# Shaping a minibinder for an SCP2 domain-containing protein

Our target is an SCP2 domain-containing protein: MTERGSAGWLESEGVAALDASELARLVDRTSERELRHRLIGGVREIALREIFRRMPEYLRPARAAGFEAVISWQITGAGGSARPEAVTEYCLHIHDGHCTLKPPGGAADISIRTDPTTLLRVVTGNEDPITAVLKQHLTVQGDLVRAARLTKLFAAGPS

We start from this minibinder: EEEEEDHDPEHVERVIDENVAFYREIVVAPGNQPENIARFRSNLILLRELYGRRVVRRVLRRIRQ

Here is the predicted structure of the unmutated complex.
Amino acid sequence: MTERGSAGWLESEGVAALDASELARLVDRTSERELRHRLIGGVREIALREIFRRMPEYLRPARAAGFEAVISWQITGAGGSARPEAVTEYCLHIHDGHCTLKPPGGAADISIRTDPTTLLRVVTGNEDPITAVLKQHLTVQGDLVRAARLTKLFAAGPS
Amino acid sequence: EEEEEDHDPEHVERVIDENVAFYREIVVAPGNQPENIARFRSNLILLRELYGRRVVRRVLRRIRQ
Repeated sequence: MTERGSAGWLESEGVAALDASELARLVDRTSERELRHRLIGGVREIALREIFRRMPEYLRPARAAGFEAVISWQITGAGGSARPEAVTEYCLHIHDGHCTLKPPGGAADISIRTDPTTLLRVVTGNEDPITAVLKQHLTVQGDLVRAARLTKLFAAGPS
Repeated sequence: EEEEEDHDPEHVERVIDENVAFYREIVVAPGNQPENIARFRSNLILLRELYGRRVVRRVLRRIRQ
């Protein structure tokens, strides 16, 4: 699967077909405006579900030893233009080298609110999270020290 | 041991430039100073944890110029 991946990216299953390196390269090649245009509706839903399903696979257990937090990820765009404040929530629990998805709605140590495009660019290494915060495309509430350390717990491949 | 000194120097310079620009464009803007100062302080905590104290000191030194 060479550079022909544009058509796969446009399909609702495109993110699911790519490994981490392929996804990072695709995001790198795609402008932020084009990503925002495409990451809506069903494409948004599939991409978000896949990103969060993969997060436990990318956790580096050695780096996460002794780290514990519940993180609420609040991803905007769930209601389209009719409900601009609506979010899809994903809750992660990181405990002693393990990462699991939890039901939404519980208490969290860290809350991260962001849009699907910023999320995808940050998790693929295509945007520095501090830049996203400065642009107000990503906001962090709660334990800021643990939130910053969160970026160091994950990698693009096996640890 | 932390690996903060292994950051790409050109990337670090871009991060510093962005934080300096944020201060100059947002923190000193009329009408929003207290809230923007609080945001700047929060962003410095994140910057320190991501890039280390030396990068924070460089930002602070440059905004005083």

Every structure and outcome we discuss is a computational prediction, and none comes from an assay.

## The helical face from Ile130 to Lys152

If the binder undergoes Glu4Asp+Leu50Asp, its complex with the target is predicted to form far less readily. No reliable pose emerges, so we reason from the start. Binder Glu4 has no lasting contact, but Leu50, on helix 2, rests against the target's Ala148 and Thr151, where burying a charge is probably costly. The starting design remains our incumbent, the best so far. Throughout, residues numbered above 100 are the target's and the rest are the binder's.

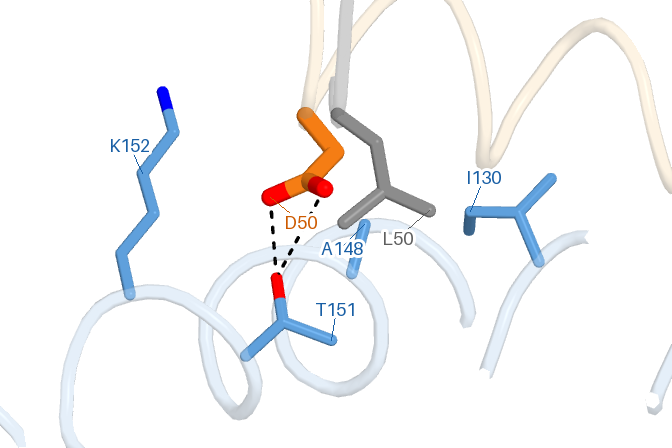
Here is Leu50Asp near target Ile130, Ala148 and Thr151, with the old side chain gray, the new one orange and target residues blue. These views use one predicted model apiece and draw its polar contacts as dashes; some don't hold up in repeat predictions, and the text doesn't count them.

Glu2Trp+Asn43Met+Ile45Met+Glu49Phe: a far worse binder, by prediction. In the incumbent, Asn43 meets Leu134, Ile45 meets Leu144, and Glu49 lies across Val145 and Ala148, while Glu2 only grazes Lys152. The new design cannot be placed with confidence, so we cannot single out a culprit.

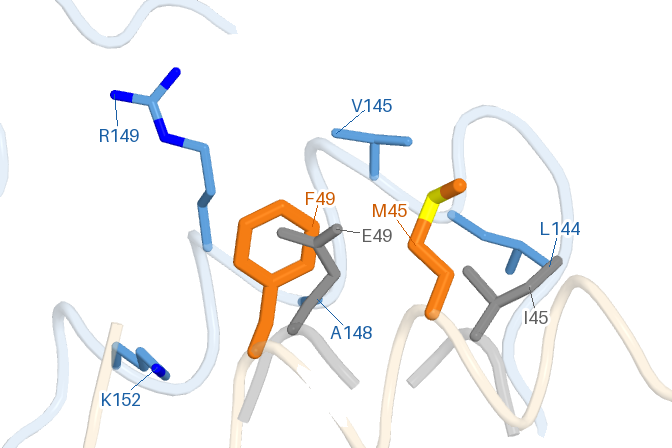
Glu49Phe and Ile45Met appear beside target Leu144, Val145 and Ala148.

If Glu5Ala+Glu18Leu+Ile26Asn is made, predicted binding is better. On helix 1, Glu18 hydrogen-bonds to Thr131. Leucine gives up that bond but stays against Thr131 and adds Leu134, plausibly a good trade on such a nonpolar patch. Ala5 makes no lasting contact, and Asn26 brushes Gln136. Elsewhere, Leu50 and Tyr51 gain Ile130 and Phe22 gains Gln136, although some contacts go, including His11's hydrogen bond to Asp128. The mutations share the credit, and this becomes the incumbent.

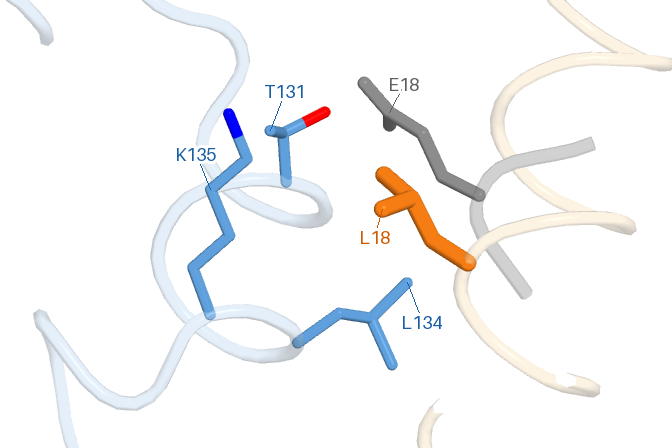
Glu18Leu is shown with target Thr131, Leu134 and Lys135.

Should the binder carry Asn19His+Glu49Tyr, its modelled affinity holds about steady. His19 keeps Leu134 and adds Ile130. Tyr49 keeps Val145, loses Ala148 and gains a backbone hydrogen bond to Lys152. Notice that new contacts need not bring a gain. We keep the incumbent.

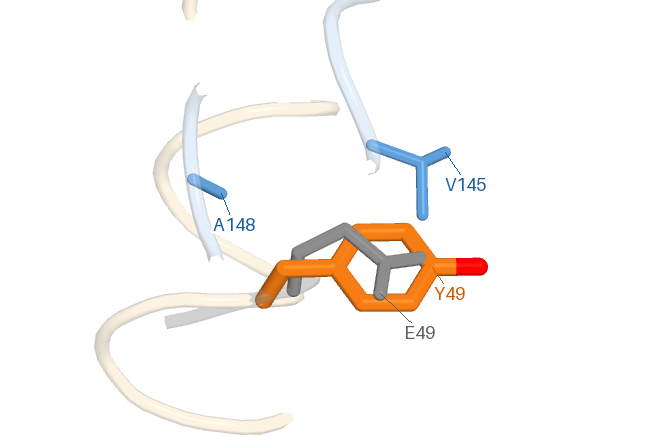
Glu49Tyr sits beside target Val145 and Ala148.

For Phe22Thr+Asn43Leu+Ile45Leu+Leu46Trp, the model expects binding to fall sharply, and it offers no dependable pose. All of these positions touch the target in the incumbent. Leu46 in particular nestles among Ile130, Val133, Leu144 and Ala148, where tryptophan may be too bulky, though the other mutations could contribute.

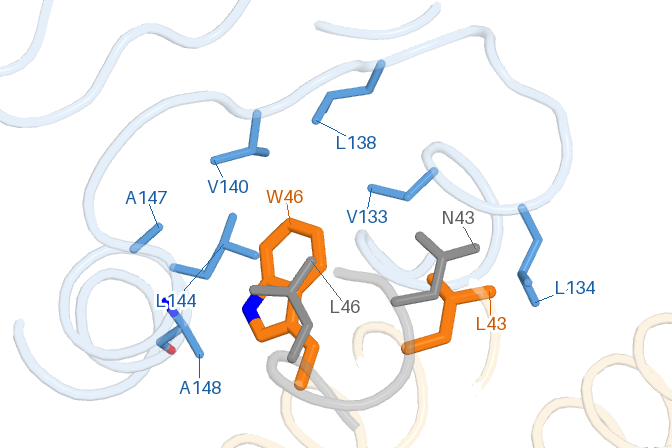
Leu46Trp and Asn43Leu are drawn with target Val133, Leu134, Leu144 and Ala148.

If the binder undergoes Glu1Trp+Glu4Ser+Glu49Trp, the complex is expected to form less readily. Position 1 loses a glancing touch on Lys152, and position 4 stays uninvolved. Trp49 covers only the Val145 and Ala148 that glutamate already reaches. Meanwhile Leu46 exchanges Ile130 for Val140, which may signal a poorer fit.

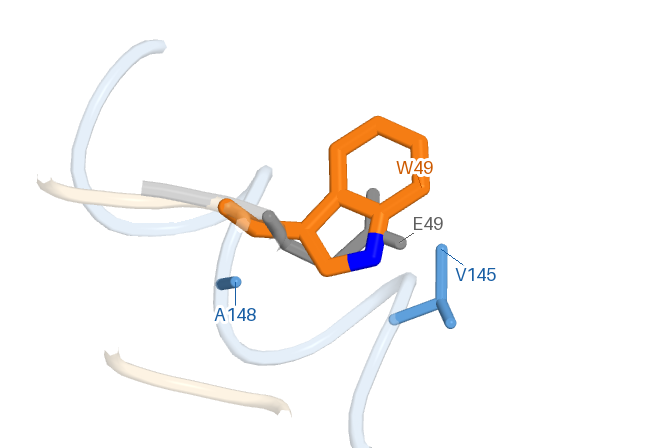
Glu49Trp appears with target Val145 and Ala148.

## The periphery and the patch around Leu144

Glu2Asp+Glu10Ala+Pro30Gly+Asn32Leu: a better binder in the prediction, and our new incumbent. Position 10 is on helix 1 and the others are in loops, and none of the new residues touches the target consistently. Glu2's salt bridge to Lys152 disappears, Leu46 loses Ile130, and His11 regains its hydrogen bond to Asp128. These contacts do not really explain the gain.

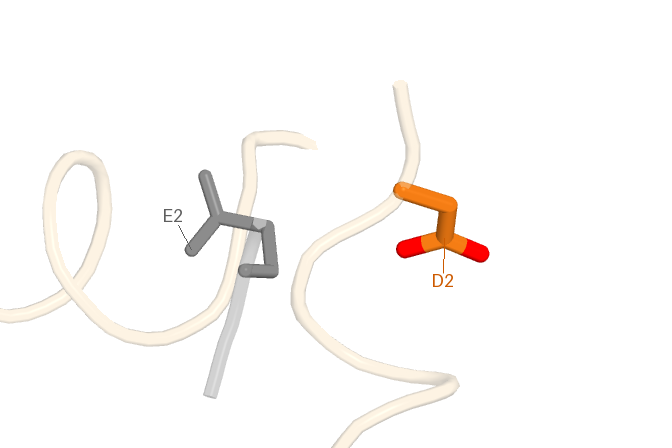
Glu2Asp is shown with the old binder laid onto the new pose and no target residue near enough to draw.

If Asn26Thr+Leu46Met is made, binding is expected to be poorer. Thr26 brushes Gln136 just as asparagine does. Met46 keeps Leu144 and Ala148 but trades Val133 for Val140, and both His11 and Tyr51 lose their hydrogen bonds to Asp128. Perhaps the longer side chain changes how the binder sits.

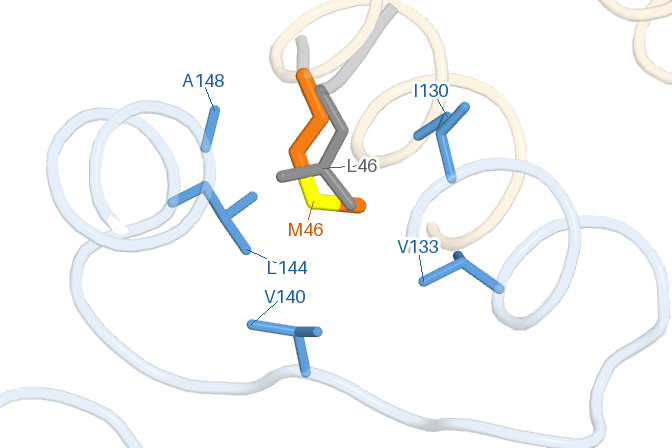
Leu46Met lies among target Val133, Val140, Leu144 and Ala148.

Should the binder carry Leu46Tyr+Leu50Ala, its predicted affinity falls, and it docks differently. Tyr46 meets Leu134 and Lys135 instead of Val133, Leu144 and Ala148, while Ala50 loses leucine's hold on Ile130 and Ala148. Together, these leucines seem to seat helix 2.

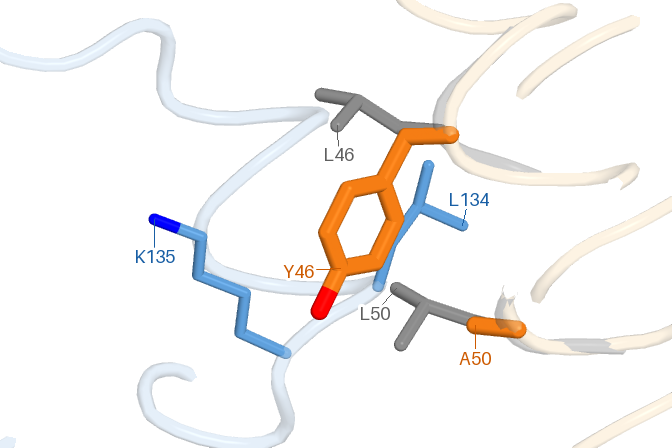
Leu46Tyr and Leu50Ala appear with target Leu134 and Lys135, the old binder laid onto the new pose.

## The rim: Gln136, Asp128 and Val145

For Arg39His+Asn43Met, the model expects binding to fall steeply. Arg39, on helix 2, leans on Gln136 and hydrogen-bonds to it, whereas histidine only skims Gln136 and Val133. Met43 keeps Leu134 and adds Val133, and Val15 loses Ile130. Either mutation could be responsible.

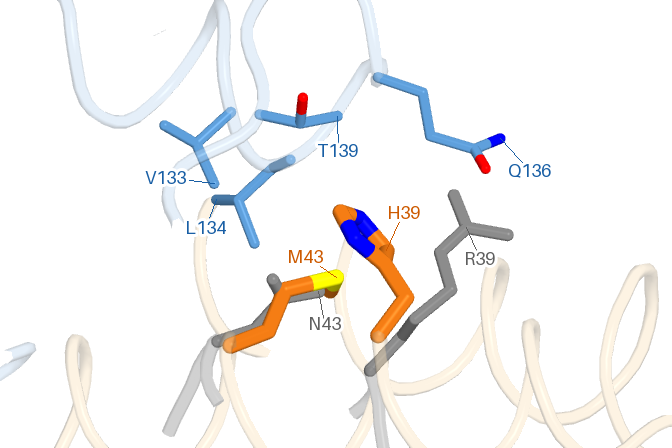
Asn43Met and Arg39His are shown with target Val133, Leu134 and Gln136.

If the binder undergoes His11Arg+Val15Ala, the modelled complex forms less readily. Both of these helix 1 positions lose their grip. Arginine scarcely reaches Asp128, to which histidine hydrogen-bonds, and alanine gives up Ile130 for a faint touch on Leu134. An opposite charge alone does not guarantee a salt bridge.

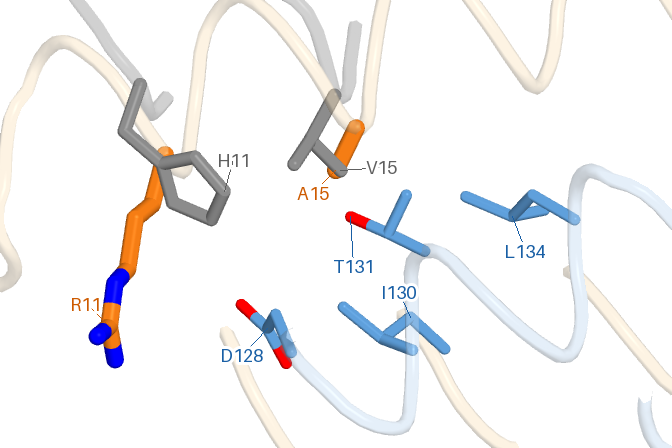
His11Arg and Val15Ala appear near target Asp128, Ile130 and Leu134.

Asn43Met+Glu49Ser: a far worse binder, as computed. Met43 again adds Val133, and Leu46 regains Ile130. Serine, however, merely grazes Ala148 and Lys152, whereas glutamate lies against Val145 and Ala148, presumably using the carbons of its side chain. That loss may matter, but methionine at 43 is also suspect, since it keeps turning up in large setbacks.

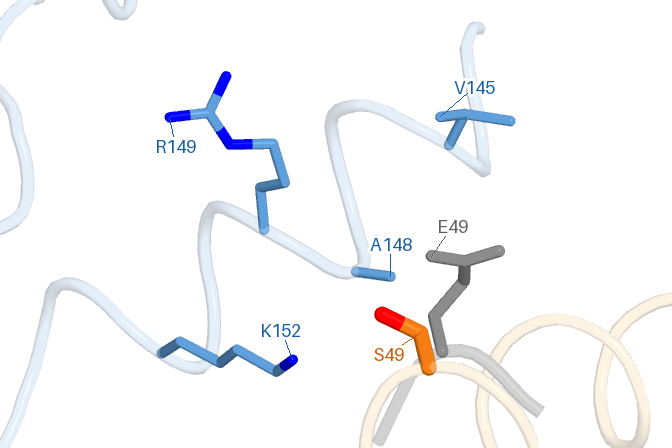
Glu49Ser is drawn with target Val145, Ala148 and Lys152.

If Asp6Ile+Leu18Asn+Glu49Phe+Tyr51Phe is made, binding is predicted to be far poorer, with no trustworthy pose. Loop residue Asp6 has no regular partner, but Asn18 puts a polar group where leucine covers Thr131 and Leu134. Phe51 lacks the hydroxyl that can bond to Asp128, and Phe49 replaces the glutamate lying on Val145 and Ala148. Several losses may add up.

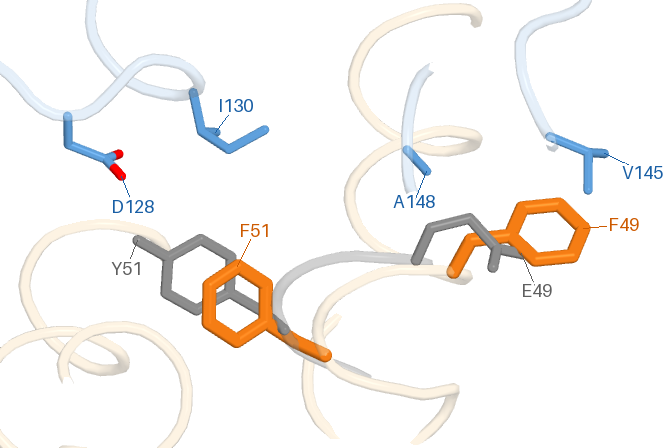
Glu49Phe and Tyr51Phe appear with target Asp128, Ile130, Val145 and Ala148.

## Around Ile130 and Leu134

Should the binder carry Asn19Ala+Arg39Gln, its predicted affinity rises greatly, and we have a new incumbent. Both positions actually do less: Ala19 only brushes Leu134, against which asparagine packs, and Gln39 lets go of Gln136. Elsewhere, Leu18 reaches Lys135, and Leu46 and Leu47 settle on Ile130. His11's hydrogen bond goes, as do the contacts of Val15 with Ile130 and Leu46 with Val133. Smaller side chains may let the leucines seat better, though we cannot divide the credit.

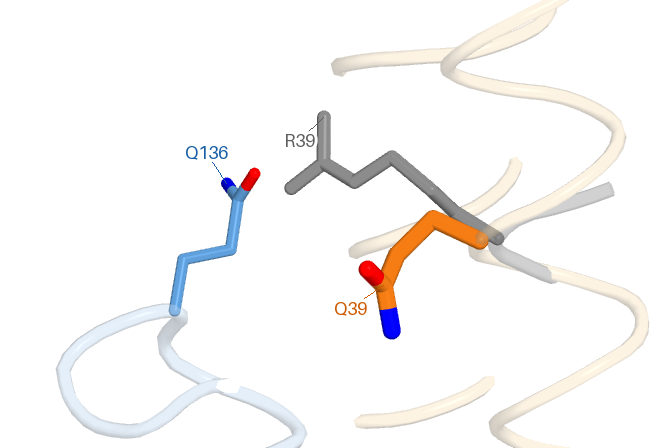
Arg39Gln is shown with target Gln136.

For Val15Trp+Leu46Val+Leu47Gln+Leu50Gln, the model expects a large fall in binding and finds no convincing pose. Leu46, Leu47 and Leu50 all converge on Ile130 in the incumbent. Shortening one and making the others polar probably dismantles that cluster, while tryptophan may crowd the spot where Val15 skims Ile130 and Leu134.

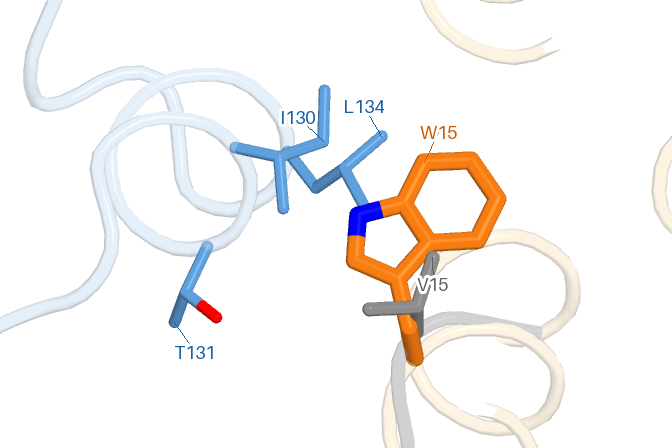
Val15Trp appears near target Ile130, Thr131 and Leu134, with the variant laid onto the earlier design's pose.

If the binder undergoes His11Arg+Arg14Leu+Phe22Trp, the complex is computed to form far less readily. Arg11 again hardly reaches Asp128, on which histidine rests, and position 14 stays off the target. Trp22 keeps Gln136 and adds Leu134, but Asn26 loses its hydrogen bond to Gln136, possibly disturbed by the larger ring. Gains elsewhere, including Tyr51's bond to Asp128, do not compensate.

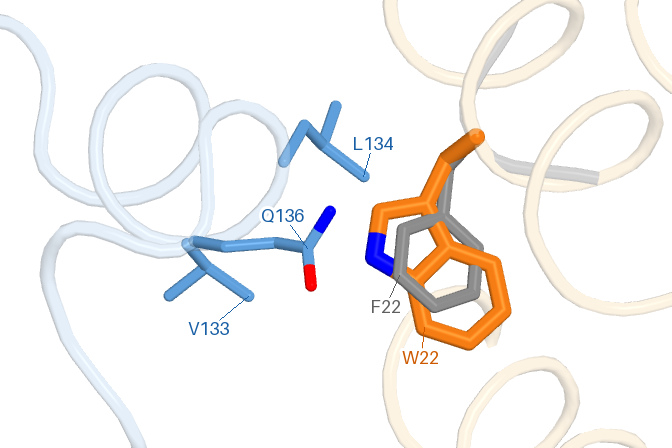
Phe22Trp is drawn beside target Val133, Leu134 and Gln136.

Val15Phe+Ala19Phe+Ser42Pro+Tyr51Phe: a far worse predicted binder, with no reliable placement. In the incumbent, Val15 and Ala19 lightly touch Leu134, Ser42 grazes Leu144, and Tyr51 rests on Ile130. Rings at 15 and 19 may wedge the proteins apart, and proline may distort helix 2.

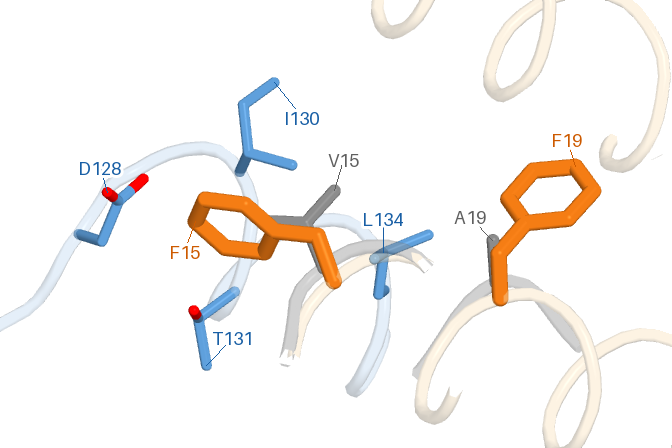
Val15Phe and Ala19Phe appear with target Asp128, Ile130, Thr131 and Leu134.

## The interface as a whole

Our best design carries Glu5Ala+Glu18Leu+Ile26Asn, Glu2Asp+Glu10Ala+Pro30Gly+Asn32Leu and Asn19Ala+Arg39Gln. Its interface is confidently modelled, and it is predicted to bind far better than the start.

Here is its sequence: EDEEADHDPAHVERVIDLAVAFYRENVVAGGLQPENIAQFRSNLILLRELYGRRVVRRVLRRIRQ

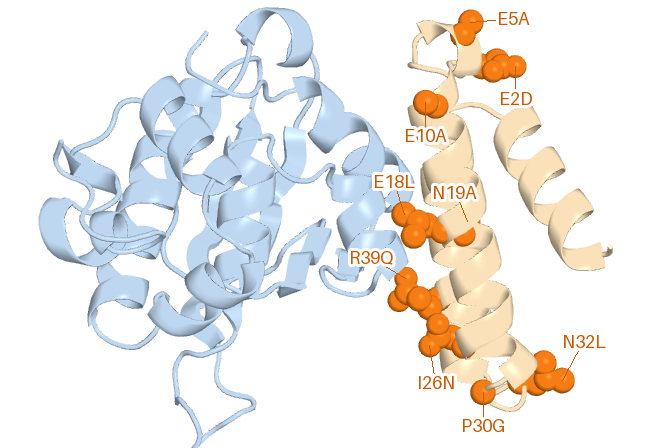
The whole final complex shows the target in pale blue, the binder in pale orange and side chains that differ from the start as orange spheres.

So what does this target want? The predictions favor leucines on its nonpolar face: Leu46, Leu47 and Leu50 around Ile130, with Leu46 also reaching Leu144 and Ala148, and Leu18 across Thr131, Leu134 and Lys135. Ile45 and Tyr51 extend that packing. Around the edge, they favor keeping His11 against Asp128, Phe22 and Asn26 at Gln136, Asn43 on Leu134, and Glu49 over Val145 and Ala148. Glu3 supplies a salt bridge to Lys152, and a small alanine at 19 paired with a neutral glutamine at 39 is preferred.

The predictions disfavor designs with polar or shortened replacements for those leucines, larger residues at 46, methionine at 43, arginine at 11 or bulky aromatics at 15. Because the mutations come in groups, each warning is an inference. Overall, they favor well-fitted, medium-sized hydrophobic side chains over added bulk.